Researcher: The target is a bacterial four helix bundle protein, with the sequence: MGKLESYRDLEVWKVSMQLAREVYQSTEGMPKHELYGLTSQIRRASVSIPANIAEGYGRNYRKEYIQFLGIANGSLKELETLLLLAHDLDYIDDITNLMSLCESAGRLLNRLRQSLQRSTGSN

The starting minibinder is: SDEEDEEFINTFKALLRGFKKDLEAAQEAGHPLAKQLKADFKAMKKAVKSFLKAFGFDVNKVQDAMQ

The predicted pose of the binder on its target:
Amino acid sequence: MGKLESYRDLEVWKVSMQLAREVYQSTEGMPKHELYGLTSQIRRASVSIPANIAEGYGRNYRKEYIQFLGIANGSLKELETLLLLAHDLDYIDDITNLMSLCESAGRLLNRLRQSLQRSTGSN
Amino acid sequence: SDEEDEEFINTFKALLRGFKKDLEAAQEAGHPLAKQLKADFKAMKKAVKSFLKAFGFDVNKVQDAMQ
Repeated sequence: MGKLESYRDLEVWKVSMQLAREVYQSTEGMPKHELYGLTSQIRRASVSIPANIAEGYGRNYRKEYIQFLGIANGSLKELETLLLLAHDLDYIDDITNLMSLCESAGRLLNRLRQSLQRSTGSN
Repeated sequence: SDEEDEEFINTFKALLRGFKKDLEAAQEAGHPLAKQLKADFKAMKKAVKSFLKAFGFDVNKVQDAMQ
């Protein structure tokens, strides 16, 4: 039964959903000409994180789950880069909270990935 | 608890509404991202429904946001 892993799966997914919500709120003030440019890229990257976690969780094989978590991690790295760019362009004044959420999601995601790769062991 | 479940469900609904708004804007503009956003939205709905069911949440509470 994977109850312990299920708690980690749910936690990382919930944090990634919170991150995406904060991204949508924080990007509402971005210029209109970025709607299909940087704004869209930021928002798409933010939603891809929880979407890939959920997609991987729905698979029957651990290898596939690990692969989707890798994709989620890639989207997280993209999001971090795009947020730094939006800040550098003065589109978002303060990204401290967003970057903190990215760090939290990243730690949880890495711990889940490591757990799945080492689950043949005892602990 | 009912309050934690409600906050969780409301967060999911808000994200779906935001994503759908972006998708509809891209579709209206004829933007190339519209196709990818539509595929992502469909995949997200399917995977989240399966995820909610697996954790014992009432999927019917998000049914309207899934349309």

Modeller: All structures and binding effects here are computed predictions, and none comes from an experimental measurement.

Researcher: What happens with L52D, in the binder's second helix?

Modeller: L52 rests against target W13. The calculation disfavors the substitution, so the starting design remains the template, the best design so far on which each candidate is built. No reliable bound arrangement emerges for D52, but a charged carboxylate is probably a poor replacement for leucine beside an indole ring.

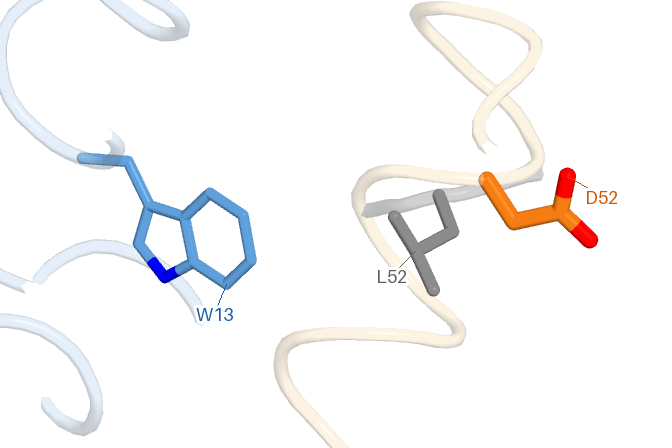
L52D is shown near target W13, with the old side chain gray, the new one orange and the target blue. Throughout, dashed lines are the polar contacts of just the one model drawn; the text follows the consensus of the predictions, so the two can differ.

Researcher: And D22F, in the first helix?

Modeller: D22 forms a hydrogen bond with target Y24 and a salt bridge with target R43. Replacing it is predicted to be severely damaging. The resulting pose is too uncertain to describe, but phenylalanine can supply neither polar interaction, which likely explains the cost.

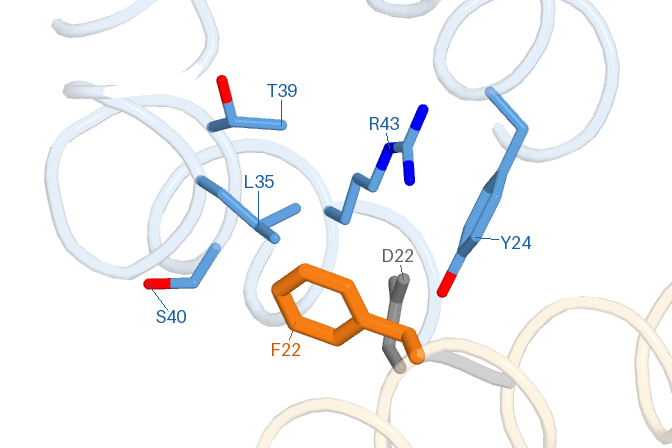
D22F is shown with target Y24, S40 and R43.

Researcher: What about F19M, a turn earlier in that helix?

Modeller: F19 touches target V47. With methionine, the modelled interaction gets much stronger, and this candidate becomes the template. M19 keeps V47 and also reaches target Y24. Elsewhere, binder F12 meets target W13 and binder M44 meets target P50, while binder A54 leaves target Y57. A flexible hydrophobic chain may fit here better than a rigid ring, letting both helices settle.

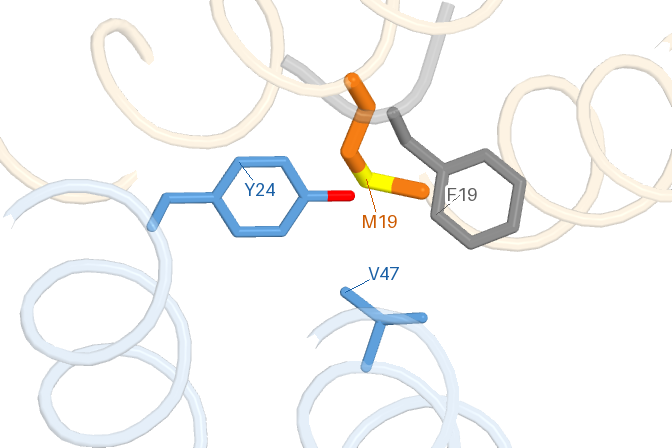
F19M is shown with target Y24 and V47.

Researcher: How does the neighbouring G18I fare?

Modeller: G18 only grazes target Y24. Isoleucine is disfavored, and glycine stays. I18 does lie against Y24, and binder T11 gains a hydrogen bond to target R21. However, the backbone hydrogen bond from binder A25 to target Y36 disappears, as does binder L37's contact with target R44. The added bulk may shift how the helix sits.

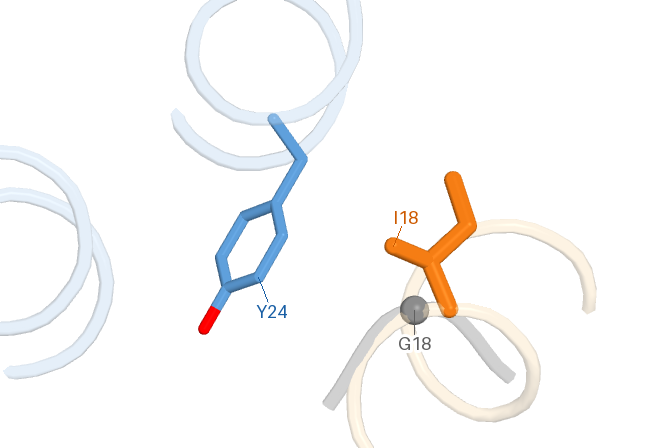
G18I is shown beside target Y24.

Researcher: What does T11Y do?

Modeller: T11, in the first helix, contacts target R21. The modelled interaction gets weaker, so threonine is retained. Y11 spans target Q18 and R21, and binder F51 picks up target D9, but binder A25 loses its backbone hydrogen bond. The large ring may be awkward here, though the contacts give no clear cause.

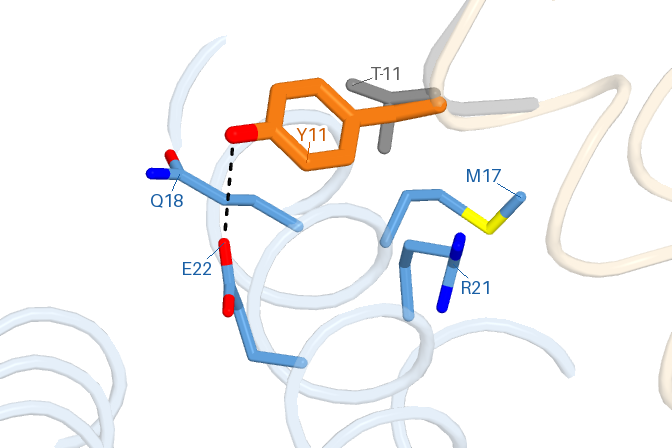
T11Y is shown with target M17, Q18, R21 and E22.

Researcher: And A26F, toward the end of the first helix?

Modeller: A26 sits against target Y36. The substitution is predicted to be tolerated without benefit, leaving the template unchanged. F26 touches target L35 and Y36, and binder A29 also meets Y36. These gains may be offset by losing binder A25's backbone hydrogen bond and binder Q36's contact with target R44.

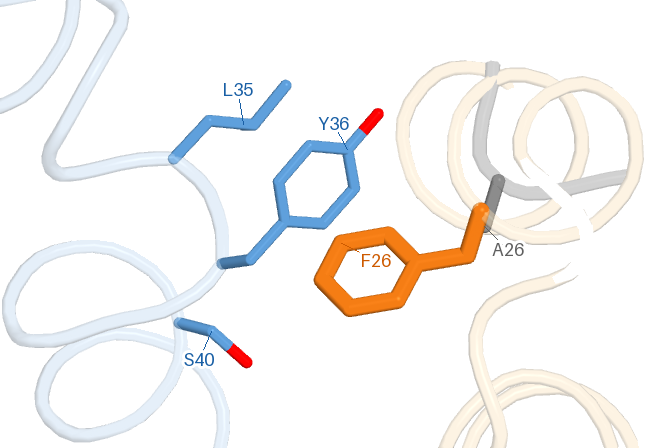
A26F is shown with target L35, Y36 and S40.

Researcher: What about A47I, in the second helix?

Modeller: A47 lightly brushes target W13 and A54. This candidate is disfavored by the calculation and set aside. I47 makes contact with target A51 and A54, but binder A25 loses its hydrogen bond, and binder L37 and M44 part from target R44 and P50, respectively. A branched side chain may prop the helix away from the target.

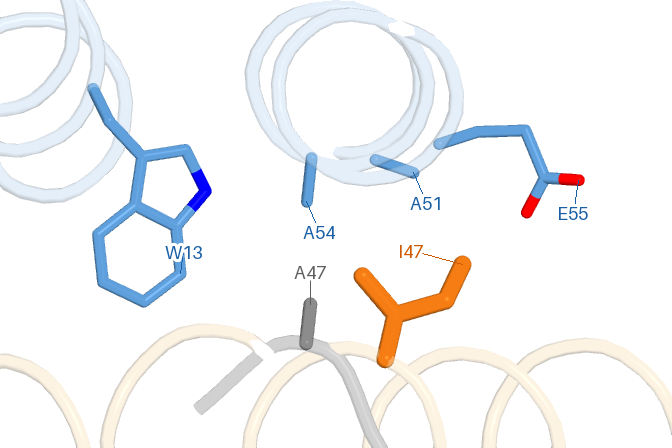
A47I is shown with target W13, A51, A54 and E55.

Researcher: How does F51L compare, a turn further along?

Modeller: F51 nestles among target W13, A54 and Y57. Leucine is predicted to be damaging, so phenylalanine stays. L51 keeps W13 and Y57 but loses target A54, while binder F8 reaches target L10 and binder T11 reaches target M17. Leucine's shape may suit the site less well in this template.

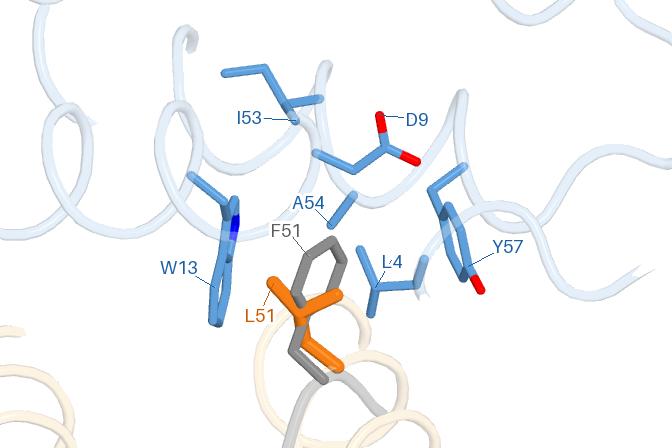
F51L is shown with target W13, A54 and Y57.

Researcher: What happens with L33R, near the start of the second helix?

Modeller: L33 leans on target Y36. The modelled interaction weakens, and the template keeps leucine. R33 still touches Y36 and adds hydrogen bonds to its backbone and to target S40, while binder F8 gains target L10. Binder A25's hydrogen bond and binder L37's contact with target R44 are lost. The new bonds may not repay the cost of placing a positive charge near the target's arginines.

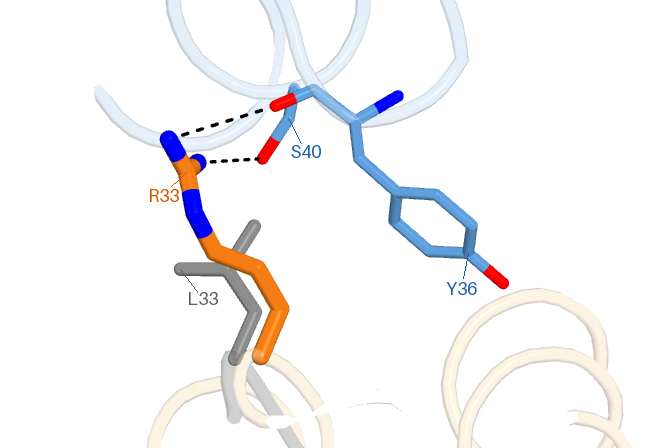
L33R is shown with target Y36 and S40.

Researcher: And A43R, in the middle of that helix?

Modeller: A43 has no consistent contact with the target. Arginine is predicted to be advantageous and joins M19 in the template. Binder R43 lies along target A51, hydrogen bonds to target N52 and forms a salt bridge with target E55. Its length probably lets it reach an unused polar patch of complementary charge without disturbing other contacts.

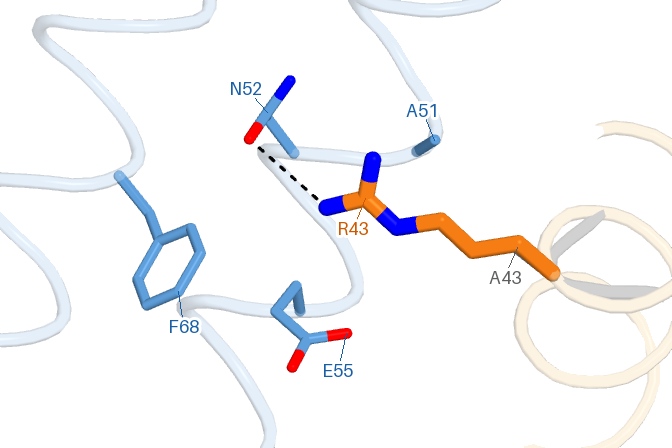
A43R is shown with target A51, N52, E55 and F68.

Researcher: What about F8L, early in the first helix?

Modeller: F8 contacts target K14. The modelled interaction is essentially unchanged, and F8 stays. L8 touches the same lysine, suggesting that either hydrophobic side chain can cover its hydrocarbon stem.

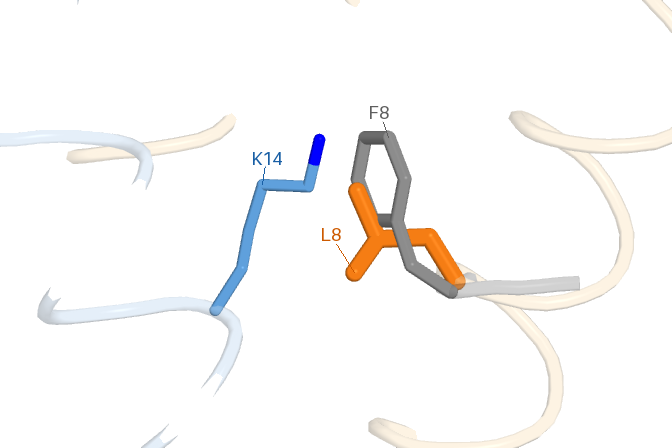
F8L is shown beside target K14.

Researcher: How does A25E fare?

Modeller: The A25 side chain only skims target Y36. The calculation has no real preference, so alanine remains. E25 makes glancing contact with target L35 and Y36, and binder F57 meets target L10. This side chain probably sits at the rim, where a charge can stay in water.

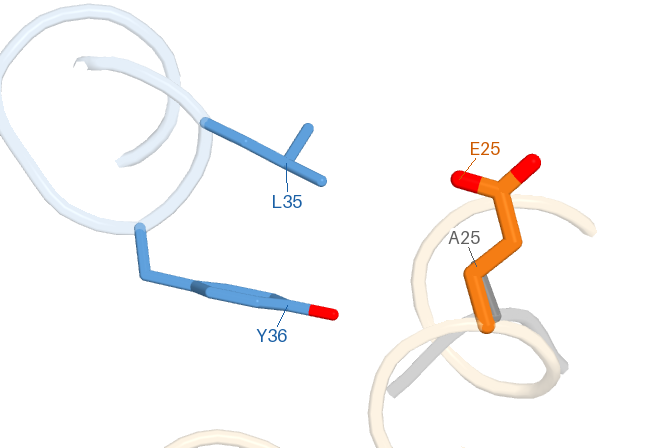
A25E is shown with target L35 and Y36.

Researcher: And H31T, in the loop between the binder's helices?

Modeller: H31 rests on target Y36. Threonine is predicted to be tolerated, with no gain to carry forward. T31 keeps that contact, while binder A29 replaces binder A26 against the same ring. The tyrosine seems to accept more than one arrangement of neighbours.

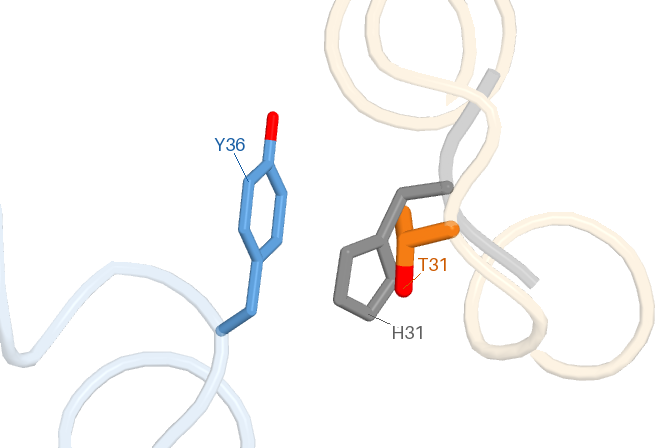
H31T is shown beside target Y36.

Researcher: What does F12V do, back in the first helix?

Modeller: F12 touches target W13 and M17. The calculation favors valine, and this candidate becomes the template. V12 holds only M17, but binder F8 now reaches both W13 and M17. The smaller side chain may make room for that nearby ring to settle onto the target.

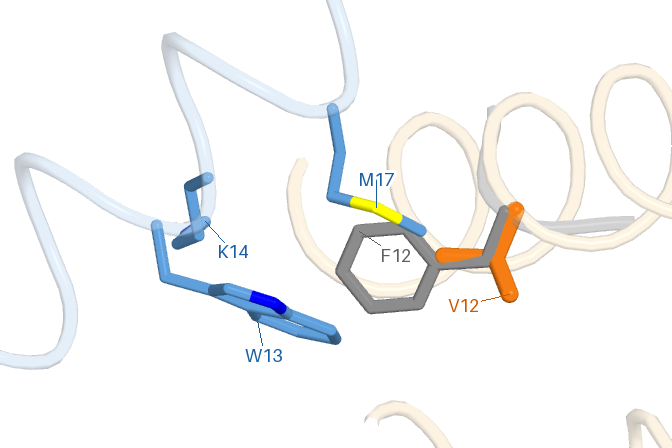
F12V is shown with target W13, K14 and M17.

Researcher: What happens with F51D on this template?

Modeller: Here F51 contacts target L10, W13, A54 and Y57. Aspartate is predicted to be roughly neutral and is not adopted. D51 retains target W13 and A54. Binder F55 gains target D9 and W13, while binder V48 loses W13. F55 may compensate for the missing ring, though the contacts don't explain why aspartate is tolerated when leucine, on an earlier template, is not.

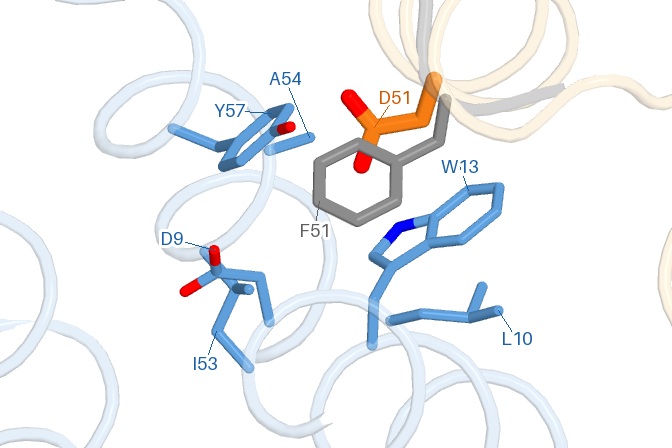
F51D is shown with target L10, W13, A54 and Y57.

Researcher: And L33M?

Modeller: L33 still lies against target Y36. The modelled interaction stays about as strong, and leucine is kept. M33 preserves that contact, although binder A25's hydrogen bond and binder L37's contact with target R44 disappear. L33R shares those losses, so its penalty more plausibly comes from arginine itself.

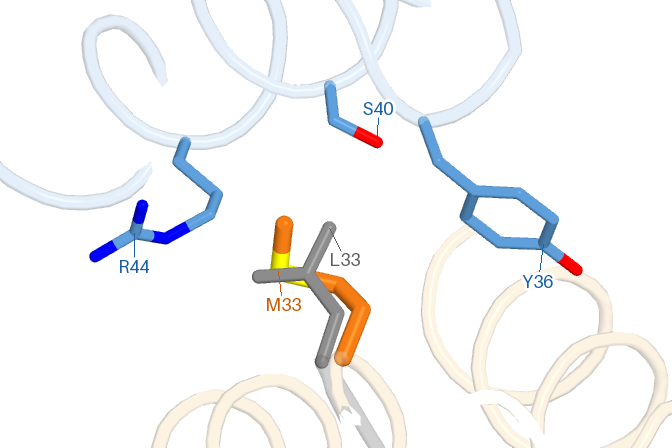
L33M is shown with target Y36, S40 and R44.

Researcher: What about V12K?

Modeller: V12 sits against target M17. Lysine is predicted to be damaging, so valine stays. K12 reaches target W13 and M17, but binder F8 loses M17. Like phenylalanine at this position, the longer chain may crowd F8, and it also brings a charge to a hydrophobic patch.

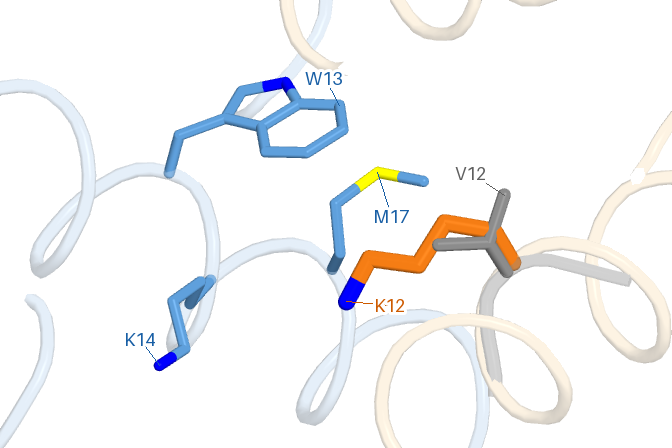
V12K is shown with target W13, K14 and M17.

Researcher: How does F51I compare?

Modeller: F51 again starts against target L10, W13, A54 and Y57. Isoleucine is neither favored nor disfavored by the calculation, and the template stands. I51 keeps all of those partners except L10. Binder V12 gains target W13, while binder F8 loses target M17. Together with F51D, this suggests that the ring is dispensable in this template.

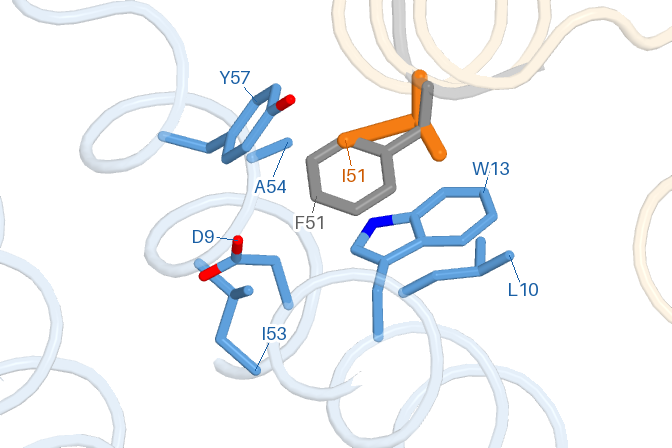
F51I is shown with target L10, W13, A54 and Y57.

Researcher: Which design comes out best overall?

Modeller: The one carrying F19M, A43R and F12V, which the calculation strongly favors over the start: SDEEDEEFINTVKALLRGMKKDLEAAQEAGHPLAKQLKADFKRMKKAVKSFLKAFGFDVNKVQDAMQ

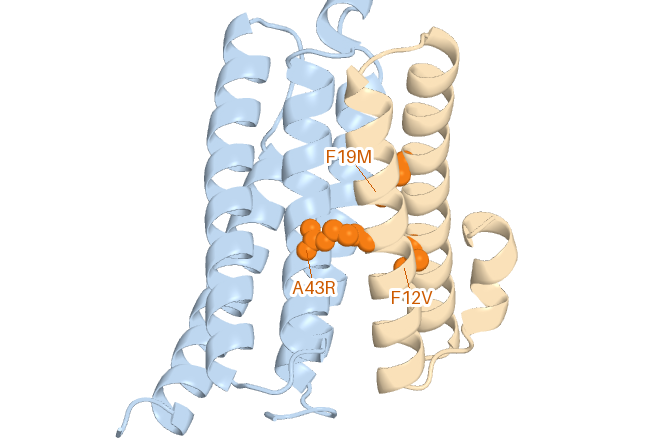
The whole final complex is shown with the target pale blue, the binder pale orange and the side chains that differ from the start as orange spheres.

Researcher: What does this target want from a binder?

Modeller: The predictions favor a closely fitted hydrophobic face bordered by complementary charges. On the binder, that means flexible methionine at 19 against target Y24 and V47, small valine at 12 against target M17, and leucine at 52 against target W13. Binder L15, M44, V48 and F55 extend that face in the model, though no substitution tests them.

For charges, the predictions favor aspartate at binder 22, paired with target R43, and arginine at binder 43, reaching target N52 and E55. Binder D40 also pairs with target R44 but is untested. An uncharged hydrophobic chain, leucine or methionine, suits binder 33 beside target Y36. Binder positions 8, 25, 26 and 31 accept the substitutions tried without gain. At 51, nothing tried improves on phenylalanine, and tolerance may depend on the template.

The calculations argue against aspartate at binder 52, lysine at 12, arginine at 33 and especially phenylalanine at 22. They also disfavor the bulkier residues tried at 11, 18 and 47, each of which adds local contact yet weakens the modelled interaction as a whole.